Q: The target is a leucine-rich repeat-containing N-terminal plant-type domain-containing protein from Pentapetalae, possibly just one domain of it, and the binder is a 79-residue minibinder.

Target sequence: MKKLKSITISHANLTGYITKHLNLNLTHIDFFGNKLRGKIPNSIMLLEDLDFLNLSSNALVGEIPTSFGDLISLQNLSLASNSLSRSILTSMSAIPGLVHNDLSSNQSNR

Starting design: MMKISLELEDGTYVYLLEEEDEDGKPRYYLIEERRDKNGNVIETKRLEITEEEAKNYLDILEENPEAFMEAIIEKFKKQ

Predicted structure:
């Protein structure tokens, strides 16, 4: 069985939860502009080689788990245009090696 | 516009692309590429498919991305 390294699915009306679409060997995930819902799962931390994650323009909610700091390879992250809470700022400051991030157009957490 | 690409560790890429013709009508293509370790394309196969076929591939993708990739590769074997 050949292993997936990279997946791009943009503007394809991809639905459901992120866990349905994860593969542990991925280094690059781009799900821009779909209909993904629910929370960002804690299991995303298992993608130890992930260097690019774009979940922008979906219907994601809730907070990023604090274990997101375990994504030691991550360099590019976009979570823009979702309904994520502001506590994600604290979790993201713990991600080592992050070169670019975009959290715009999400919800304020008061 | 819809854009789907999957990359394997061995340098194989599969794509499902939506493009608009000059009249704004969507056209759909399957692509299989092989690239060397430097990223150079060394082999390309391309096939136009119908909207109905594209929808069927999207259903497979939603269920299992590996099955989606295998279905495209198998399609090109039946050319």
């Amino acid at each position: 069985m050949k292993k997936l390294k990279s997946i791009t699915i943009s503007h394809a009306n991809l639905t459901g939860y992120i866990t349905k679409h994860l593969n542990l060997n991925l280094t690059h995930i781009d799900f821009f502009g779909n209909k993904l819902r629910g929370k960002i799962p804690n299991s995303i931390m298992l993608l130890e080689d992930l260097d690019f994650l774009n979940l922008s323009s979906n219907a994601l909610v809730g907070e990023i788990p604090t274990s997101f700091g375990d994504l030691i390879s991550l360099q590019n992250l976009s979570l823009a245009s979702n309904s994520l809470s502001r506590s994600i700022l604290t979790s993201m400051s713990a991600i080592p090696g992050l070169v670019h991030n975009d959290l715009s157009s999400n919800q304020s957490n008061r | 516009m819809m854009k789907i690409s999957l990359e394997l560790e061995d340098g194989t890429y599969v794509y499902l692309l939506e493009e608009e013709d000059e009249d704004g009508k969507p056209r759909y293509y399957l692509i299989e590429e092989r690239r060397d370790k430097n990223g150079n394309v060394i082999e390309t196969k391309r096939l136009e498919i119908t909207e109905e076929e594209a929808k069927n591939y999207l259903d497979i993708l939603e269920e299992n991305p590996e099955a989606f990739m295998e279905a495209i590769i198998e399609k090109f074997k039946k050319q």

How does this design sit?

A: Its first strand pairs with a target strand, with backbone hydrogen bonds running from binder Lys3 to Glu9. Binder Ile4, Leu6 and Leu8 rest against the target, as do Leu61, Pro65 and Met69 from the helices. These structures, and every gain, loss or lack of change in binding, are computed estimates rather than measurements.

Q: Binder Pro65, in the second helix, touches target Ile7. Does leucine in its place improve binding?

A: Yes, predicted binding goes up, and this mutant becomes the incumbent, the design that further mutations build on. Leu65 reaches both target Leu4 and Ile7, probably covering that hydrophobic patch more fully. Binder Glu62 also gains a backbone hydrogen bond to target Lys20.

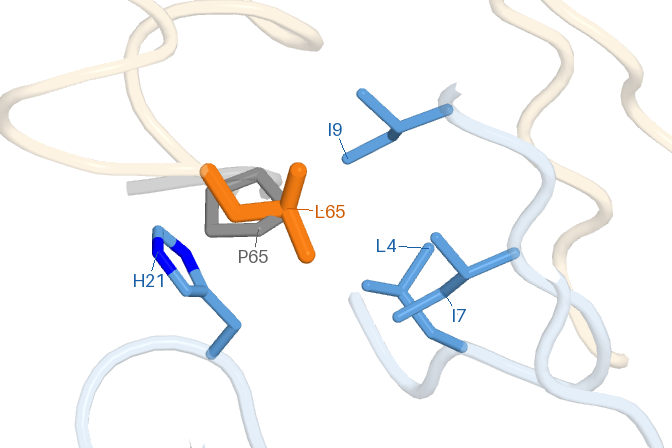
Leucine (orange) in place of binder Pro65 (gray), with target Leu4, Ile7, Ile9 and His21 in blue. In every panel, a dashed line is a polar contact in that particular model; the discussion ignores those that don't recur across predictions.

Q: Binder Glu9 pairs with the backbone of target Lys3, and binder Glu62 hydrogen-bonds to target Thr15 and Lys20. With lysine in place of Glu9 and alanine in place of Glu62, which way does binding move?

A: Sharply downward, in the prediction. Lys9 keeps the backbone pairing and reaches target Asn25, but Ala62 makes no stable contact. Losing the bonds at 62 is a plausible cause, though neither mutation is isolated.

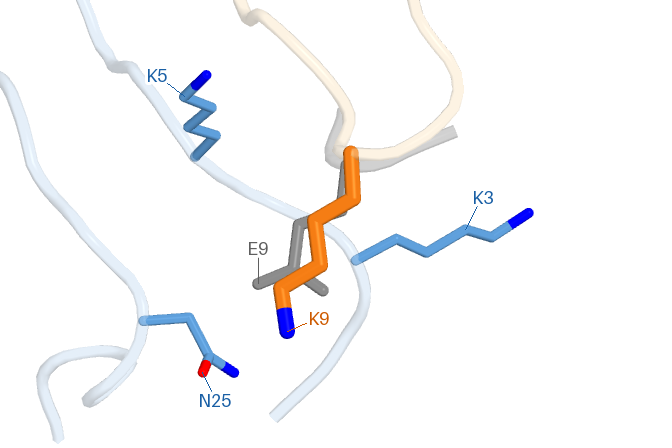
Lysine in place of binder Glu9, with target Lys3, Lys5 and Asn25.

Q: Binder Ser5 pairs with the backbone of target Thr8. Does threonine in its place, plus glutamine in place of Glu62 beside target Thr15, weaken binding?

A: No, predicted binding looks unaffected, and the incumbent stays. Thr5 keeps the pairing and Gln62 keeps the bonds to target Thr15, which may explain the tolerance.

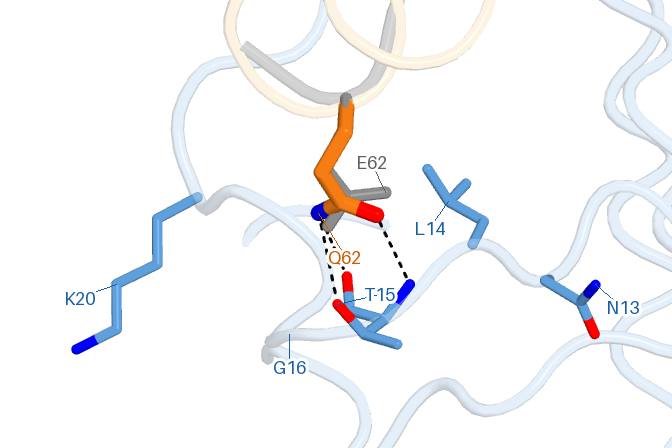
Glutamine in place of binder Glu62, with target Leu14, Thr15 and Lys20.

Q: Binder Leu6 lies against target Leu4 and Ile7. What is the effect of arginine in its place?

A: Negative, and heavily so, as modelled. No reliable bound arrangement emerges. A long, charged side chain probably suits this hydrophobic patch poorly.

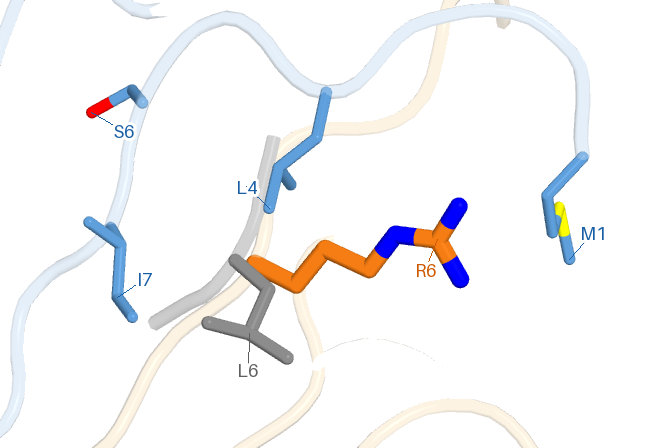
Arginine in place of binder Leu6, with target Leu4, Ser6 and Ile7.

Q: In the incumbent, Glu66 only grazes target Lys2 and Asn23. Verdict on aspartate in its place?

A: Neutral, by prediction. Asp66 brushes target Leu4 and Asn23, so one marginal contact seems to replace another.

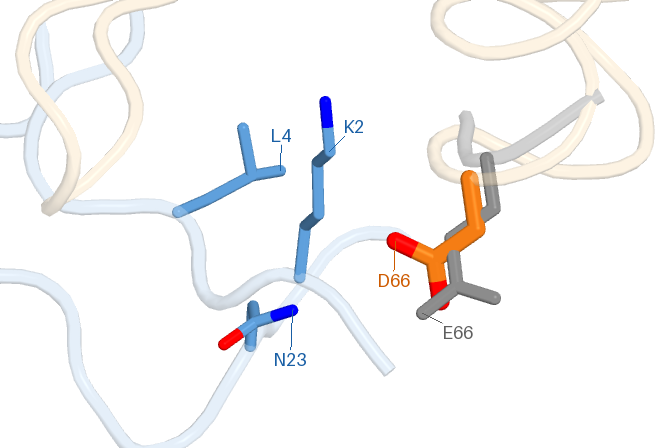
Aspartate in place of binder Glu66, with target Lys2, Leu4 and Asn23.

Q: Binder Met1 skims target Ser10 and His11, and binder Lys3 pairs with that serine's backbone. Do arginine in place of Met1 and isoleucine in place of Lys3 improve binding?

A: No, computed binding stays about the same. Both contacts persist, consistent with position 3 working mainly through its backbone.

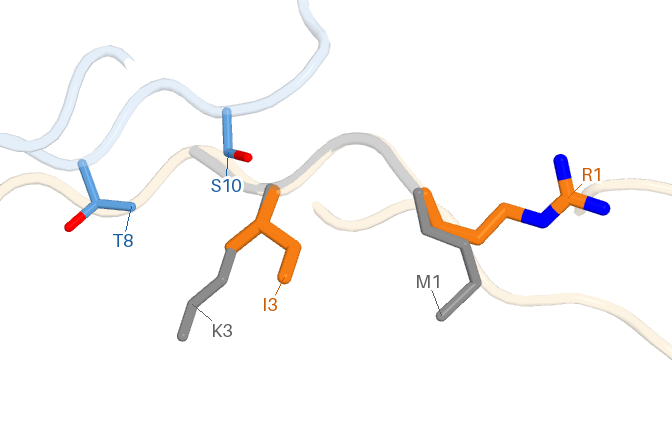
Isoleucine in place of binder Lys3 and arginine in place of binder Met1, with target Thr8 and Ser10.

Q: Binder Leu61, in the first helix, rests on target Ile9. Which way does phenylalanine in its place move binding?

A: Downward: predicted binding deteriorates greatly. Yet the ring touches target Ile7, Ile9, Leu14 and Phe31. Binder Glu62 loses its bond to target Lys20, so the bulk may shift the helix, but the contacts alone don't explain the drop.

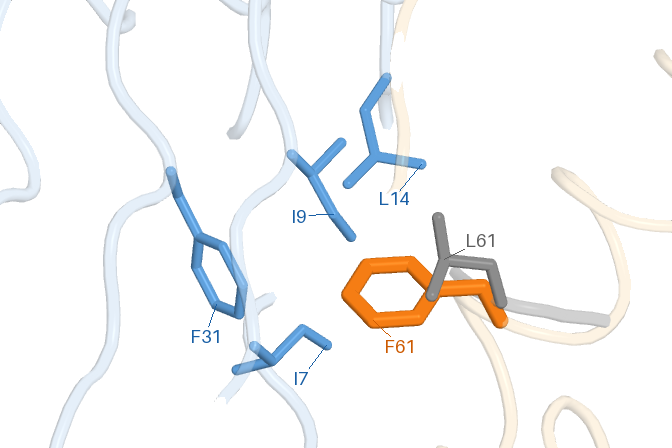
Phenylalanine in place of binder Leu61, the old binder overlaid on the new pose, with target Ile7, Ile9, Leu14 and Phe31.

Q: Does proline in place of binder Lys3, the backbone partner of target Ser10, weaken binding?

A: Yes, the predicted loss is large, and the binder's placement becomes uncertain. Proline lacks an amide hydrogen and constrains the backbone, so it likely disrupts the pairing that isoleucine preserves.

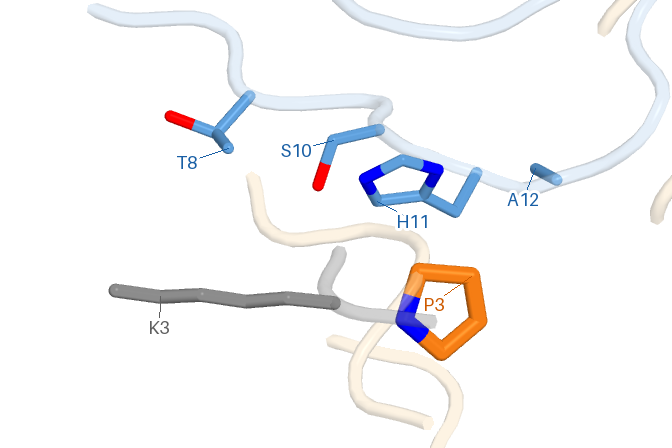
Proline in place of binder Lys3, with target Thr8, Ser10, His11 and Ala12.

Q: What is the effect of serine in place of binder Leu6, the strand residue against target Leu4 and Ile7?

A: Strongly negative, as computed. The serine hardly reaches target Leu4, Ser6 and Ile7, and is probably too small and polar to cover the patch.

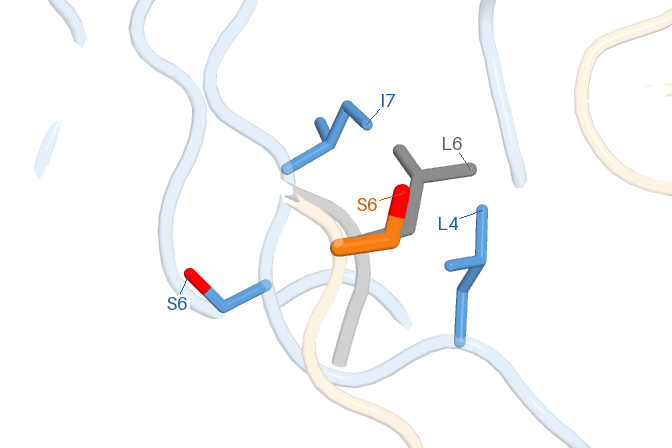
Serine in place of binder Leu6, with target Leu4, Ser6 and Ile7.

Q: Verdict on serine in place of binder Glu66, which lightly touches target Lys2 and Asn23?

A: Neutral in the prediction. Ser66 settles against target Met1 with no evident benefit, and the negative charge appears dispensable.

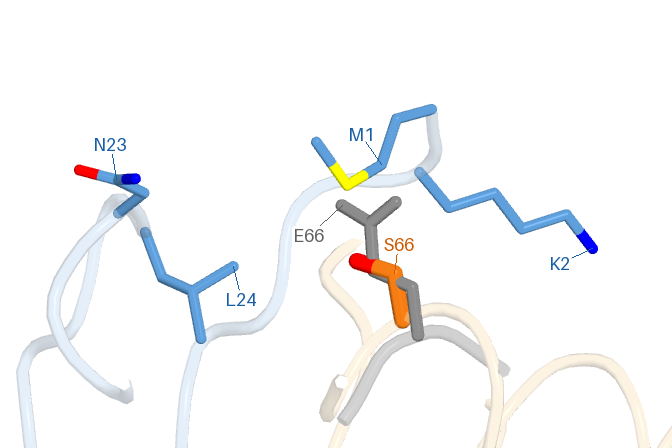
Serine in place of binder Glu66, with target Met1, Lys2 and Asn23.

Q: Binder Ser5 pairs with target Thr8, while binder Leu6 covers target Leu4 and Ile7. Do asparagine in place of Ser5 and aspartate in place of Leu6 help?

A: No, predicted binding is far worse, with no dependable docking. A charge against hydrophobic residues is the likely problem, though asparagine may contribute.

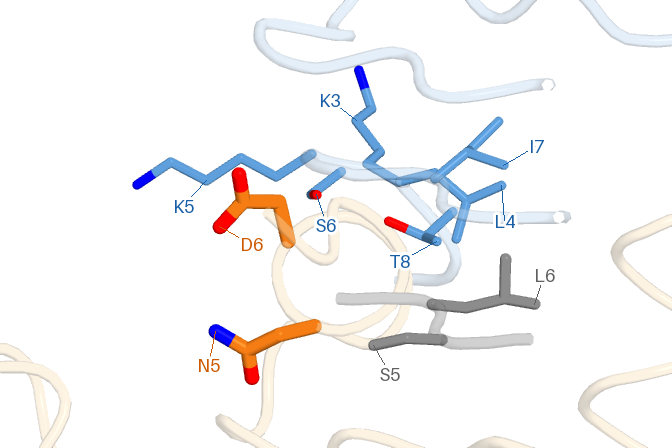
Aspartate in place of binder Leu6 and asparagine in place of binder Ser5, overlaid on the earlier pose, with target Leu4, Ile7 and Thr8.

Q: In the binder's helices, Leu58 grazes target Ala12 and Met69 leans on target Lys2. Where does binding go with aspartate in place of Leu58 and phenylalanine in place of Met69?

A: Steeply downward, as modelled, leaving the pose unresolved. Either the new charge or the ring could disturb helix packing, and their effects cannot be separated.

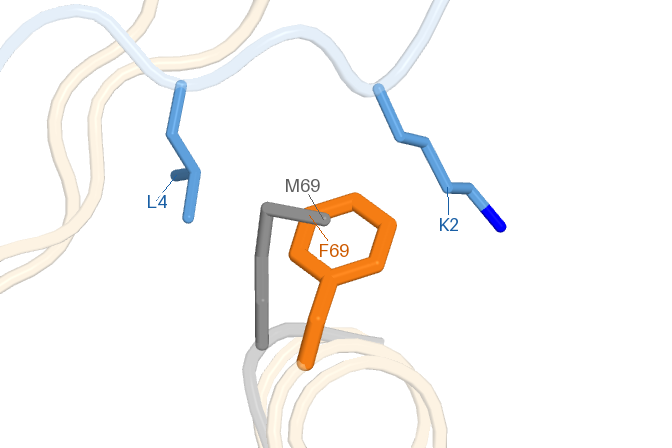
Phenylalanine in place of binder Met69, overlaid on the earlier pose, with target Lys2 and Leu4.

Q: Does tyrosine in place of binder Leu58, which just reaches target Ala12, weaken binding?

A: Yes, severely in the prediction, and no convincing complex forms. That faint contact doesn't explain it, so perhaps leucine supports the binder's own fold.

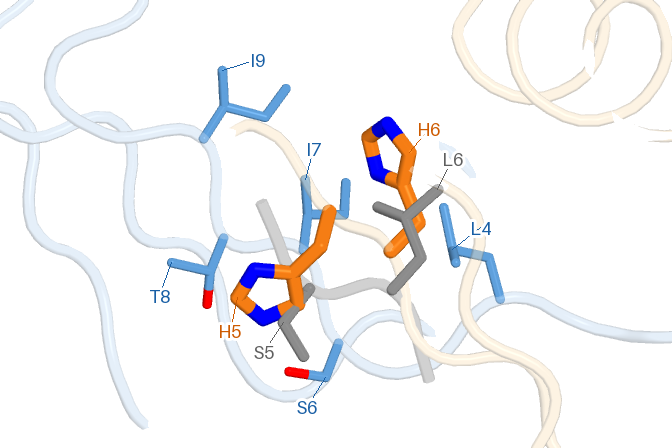
Histidine in place of both binder Leu6 and Ser5, with target Leu4, Ile7 and Thr8.



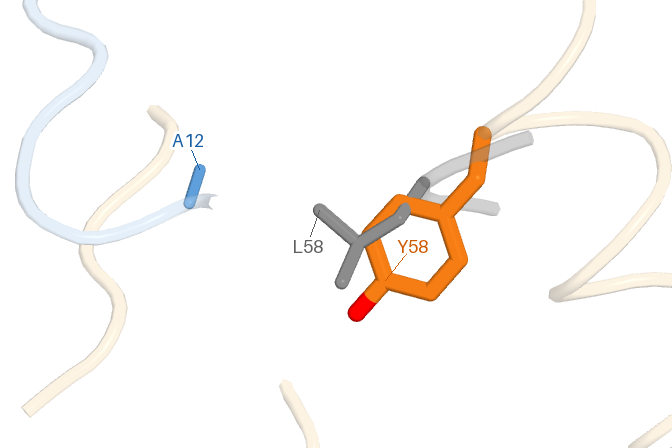
Tyrosine in place of binder Leu58, with target Ala12.

Q: One mutant comes just before that tyrosine in the sequence: histidine in place of both binder Ser5, paired with target Thr8, and Leu6, against target Leu4 and Ile7. What is its effect?

A: Strongly negative, by prediction, with no trustworthy pose. Histidine probably replaces leucine's hydrophobic surface poorly, though the two mutations are not separated.

Q: Binder Met1 brushes target Ser10 and His11, and binder Glu62 bonds to target Thr15 and Lys20. Verdict on serine in place of Met1 with glutamine in place of Glu62?

A: Beneficial, as predicted, and both join Leu65 in the incumbent. Ser1 remains peripheral, Gln62 keeps target Thr15 but loses Lys20, and binder Glu9 gains a hydrogen bond to target Asn25. Those same shifts appear in the neutral mutant pairing Gln62 with Thr5, so the contacts don't explain the gain, and neither mutation earns sole credit.

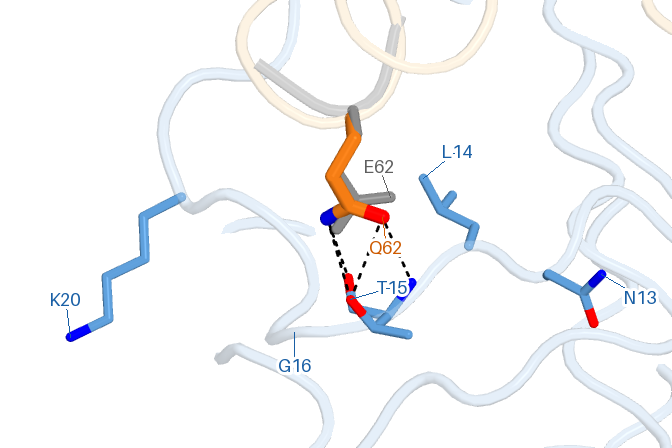
Glutamine in place of binder Glu62, with target Asn13, Thr15 and Lys20.

Q: Binder Leu8 lies on target Lys2 and Leu4, and binder Glu70 skims target Met1. Do phenylalanine in place of Leu8 and aspartate in place of Glu70 improve binding?

A: No, it is expected to bind worse. Phe8 adds target Lys3, but Asp70 has no lasting contact, and binder Met2, Ile4 and Gln62 each lose some existing packing. The ring may nudge the strand out of position.

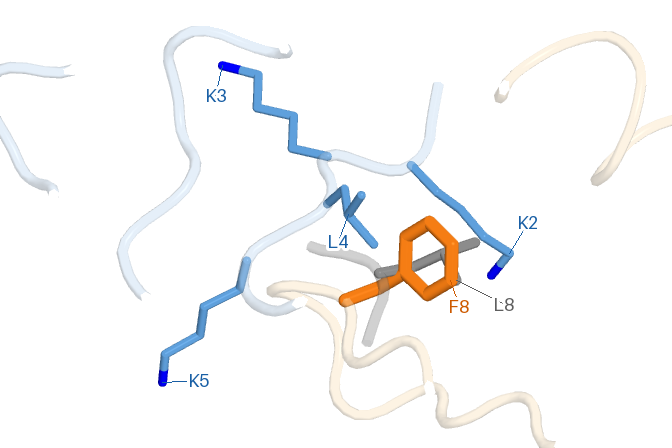
Phenylalanine in place of binder Leu8, with target Lys2, Lys3, Leu4 and Lys5.

Q: Binder Glu66 now touches target Met1. Which way does binding go with aspartate in its place, plus phenylalanine in place of Leu8 again?

A: Downward, as computed. Phe8 again adds target Lys3, while Asp66 loses steady contact, binder Ile4 leaves target Ala12 and binder Leu65 leaves target Leu4. Phenylalanine is the shared suspect, although it never appears alone.

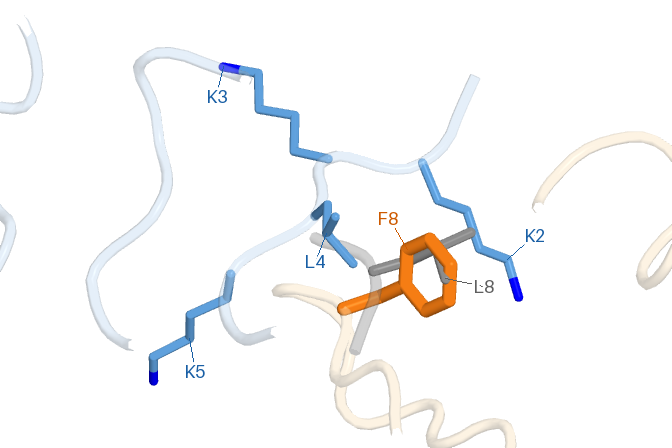
Phenylalanine in place of binder Leu8, with target Lys2 through Lys5.

Q: Binder Leu61 meets target Ile9, and binder Gln62 bonds to target Thr15. Do valine in place of Leu61 and arginine in place of Gln62 weaken binding?

A: Yes, predicted binding falls a long way. Val61 still meets target Ile9, but Arg62 merely grazes target Thr15, Tyr17 and Thr19. The lost hydrogen bonds probably matter, and the shorter valine may too.

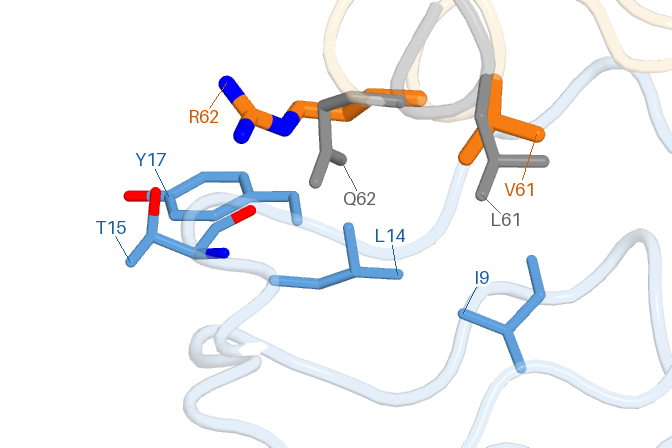
Arginine in place of binder Gln62 and valine in place of binder Leu61, the old binder overlaid on the new pose, with target Ile9, Thr15 and Tyr17.

Q: Which design comes out best?

A: The one with serine in place of Met1, glutamine in place of Glu62 and leucine in place of Pro65. It is predicted to bind better than the start, with a confidently modelled interface.

Final design: SMKISLELEDGTYVYLLEEEDEDGKPRYYLIEERRDKNGNVIETKRLEITEEEAKNYLDILQENLEAFMEAIIEKFKKQ

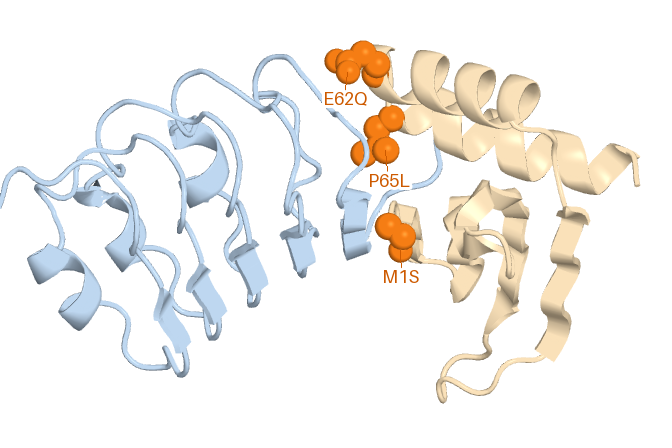
The final complex, with the target pale blue, the binder pale orange and the side chains that differ from the start as orange spheres.

Q: What does this target want from a binder?

A: The predictions favor a strand that pairs through the backbone at binder positions 3, 5, 7 and 9, with leucines at 6, 8, 61 and 65 covering target Leu4, Ile7 and Ile9. At binder position 62, they favor glutamine or glutamate hydrogen-bonded to target Thr15. Binder Leu58 seems worth keeping, while positions 1 and 66 accept some variety.

They disfavor proline at binder position 3, polar or charged side chains at 6, and aromatic rings at 58, 61 and probably 8, even where a ring touches more of the target.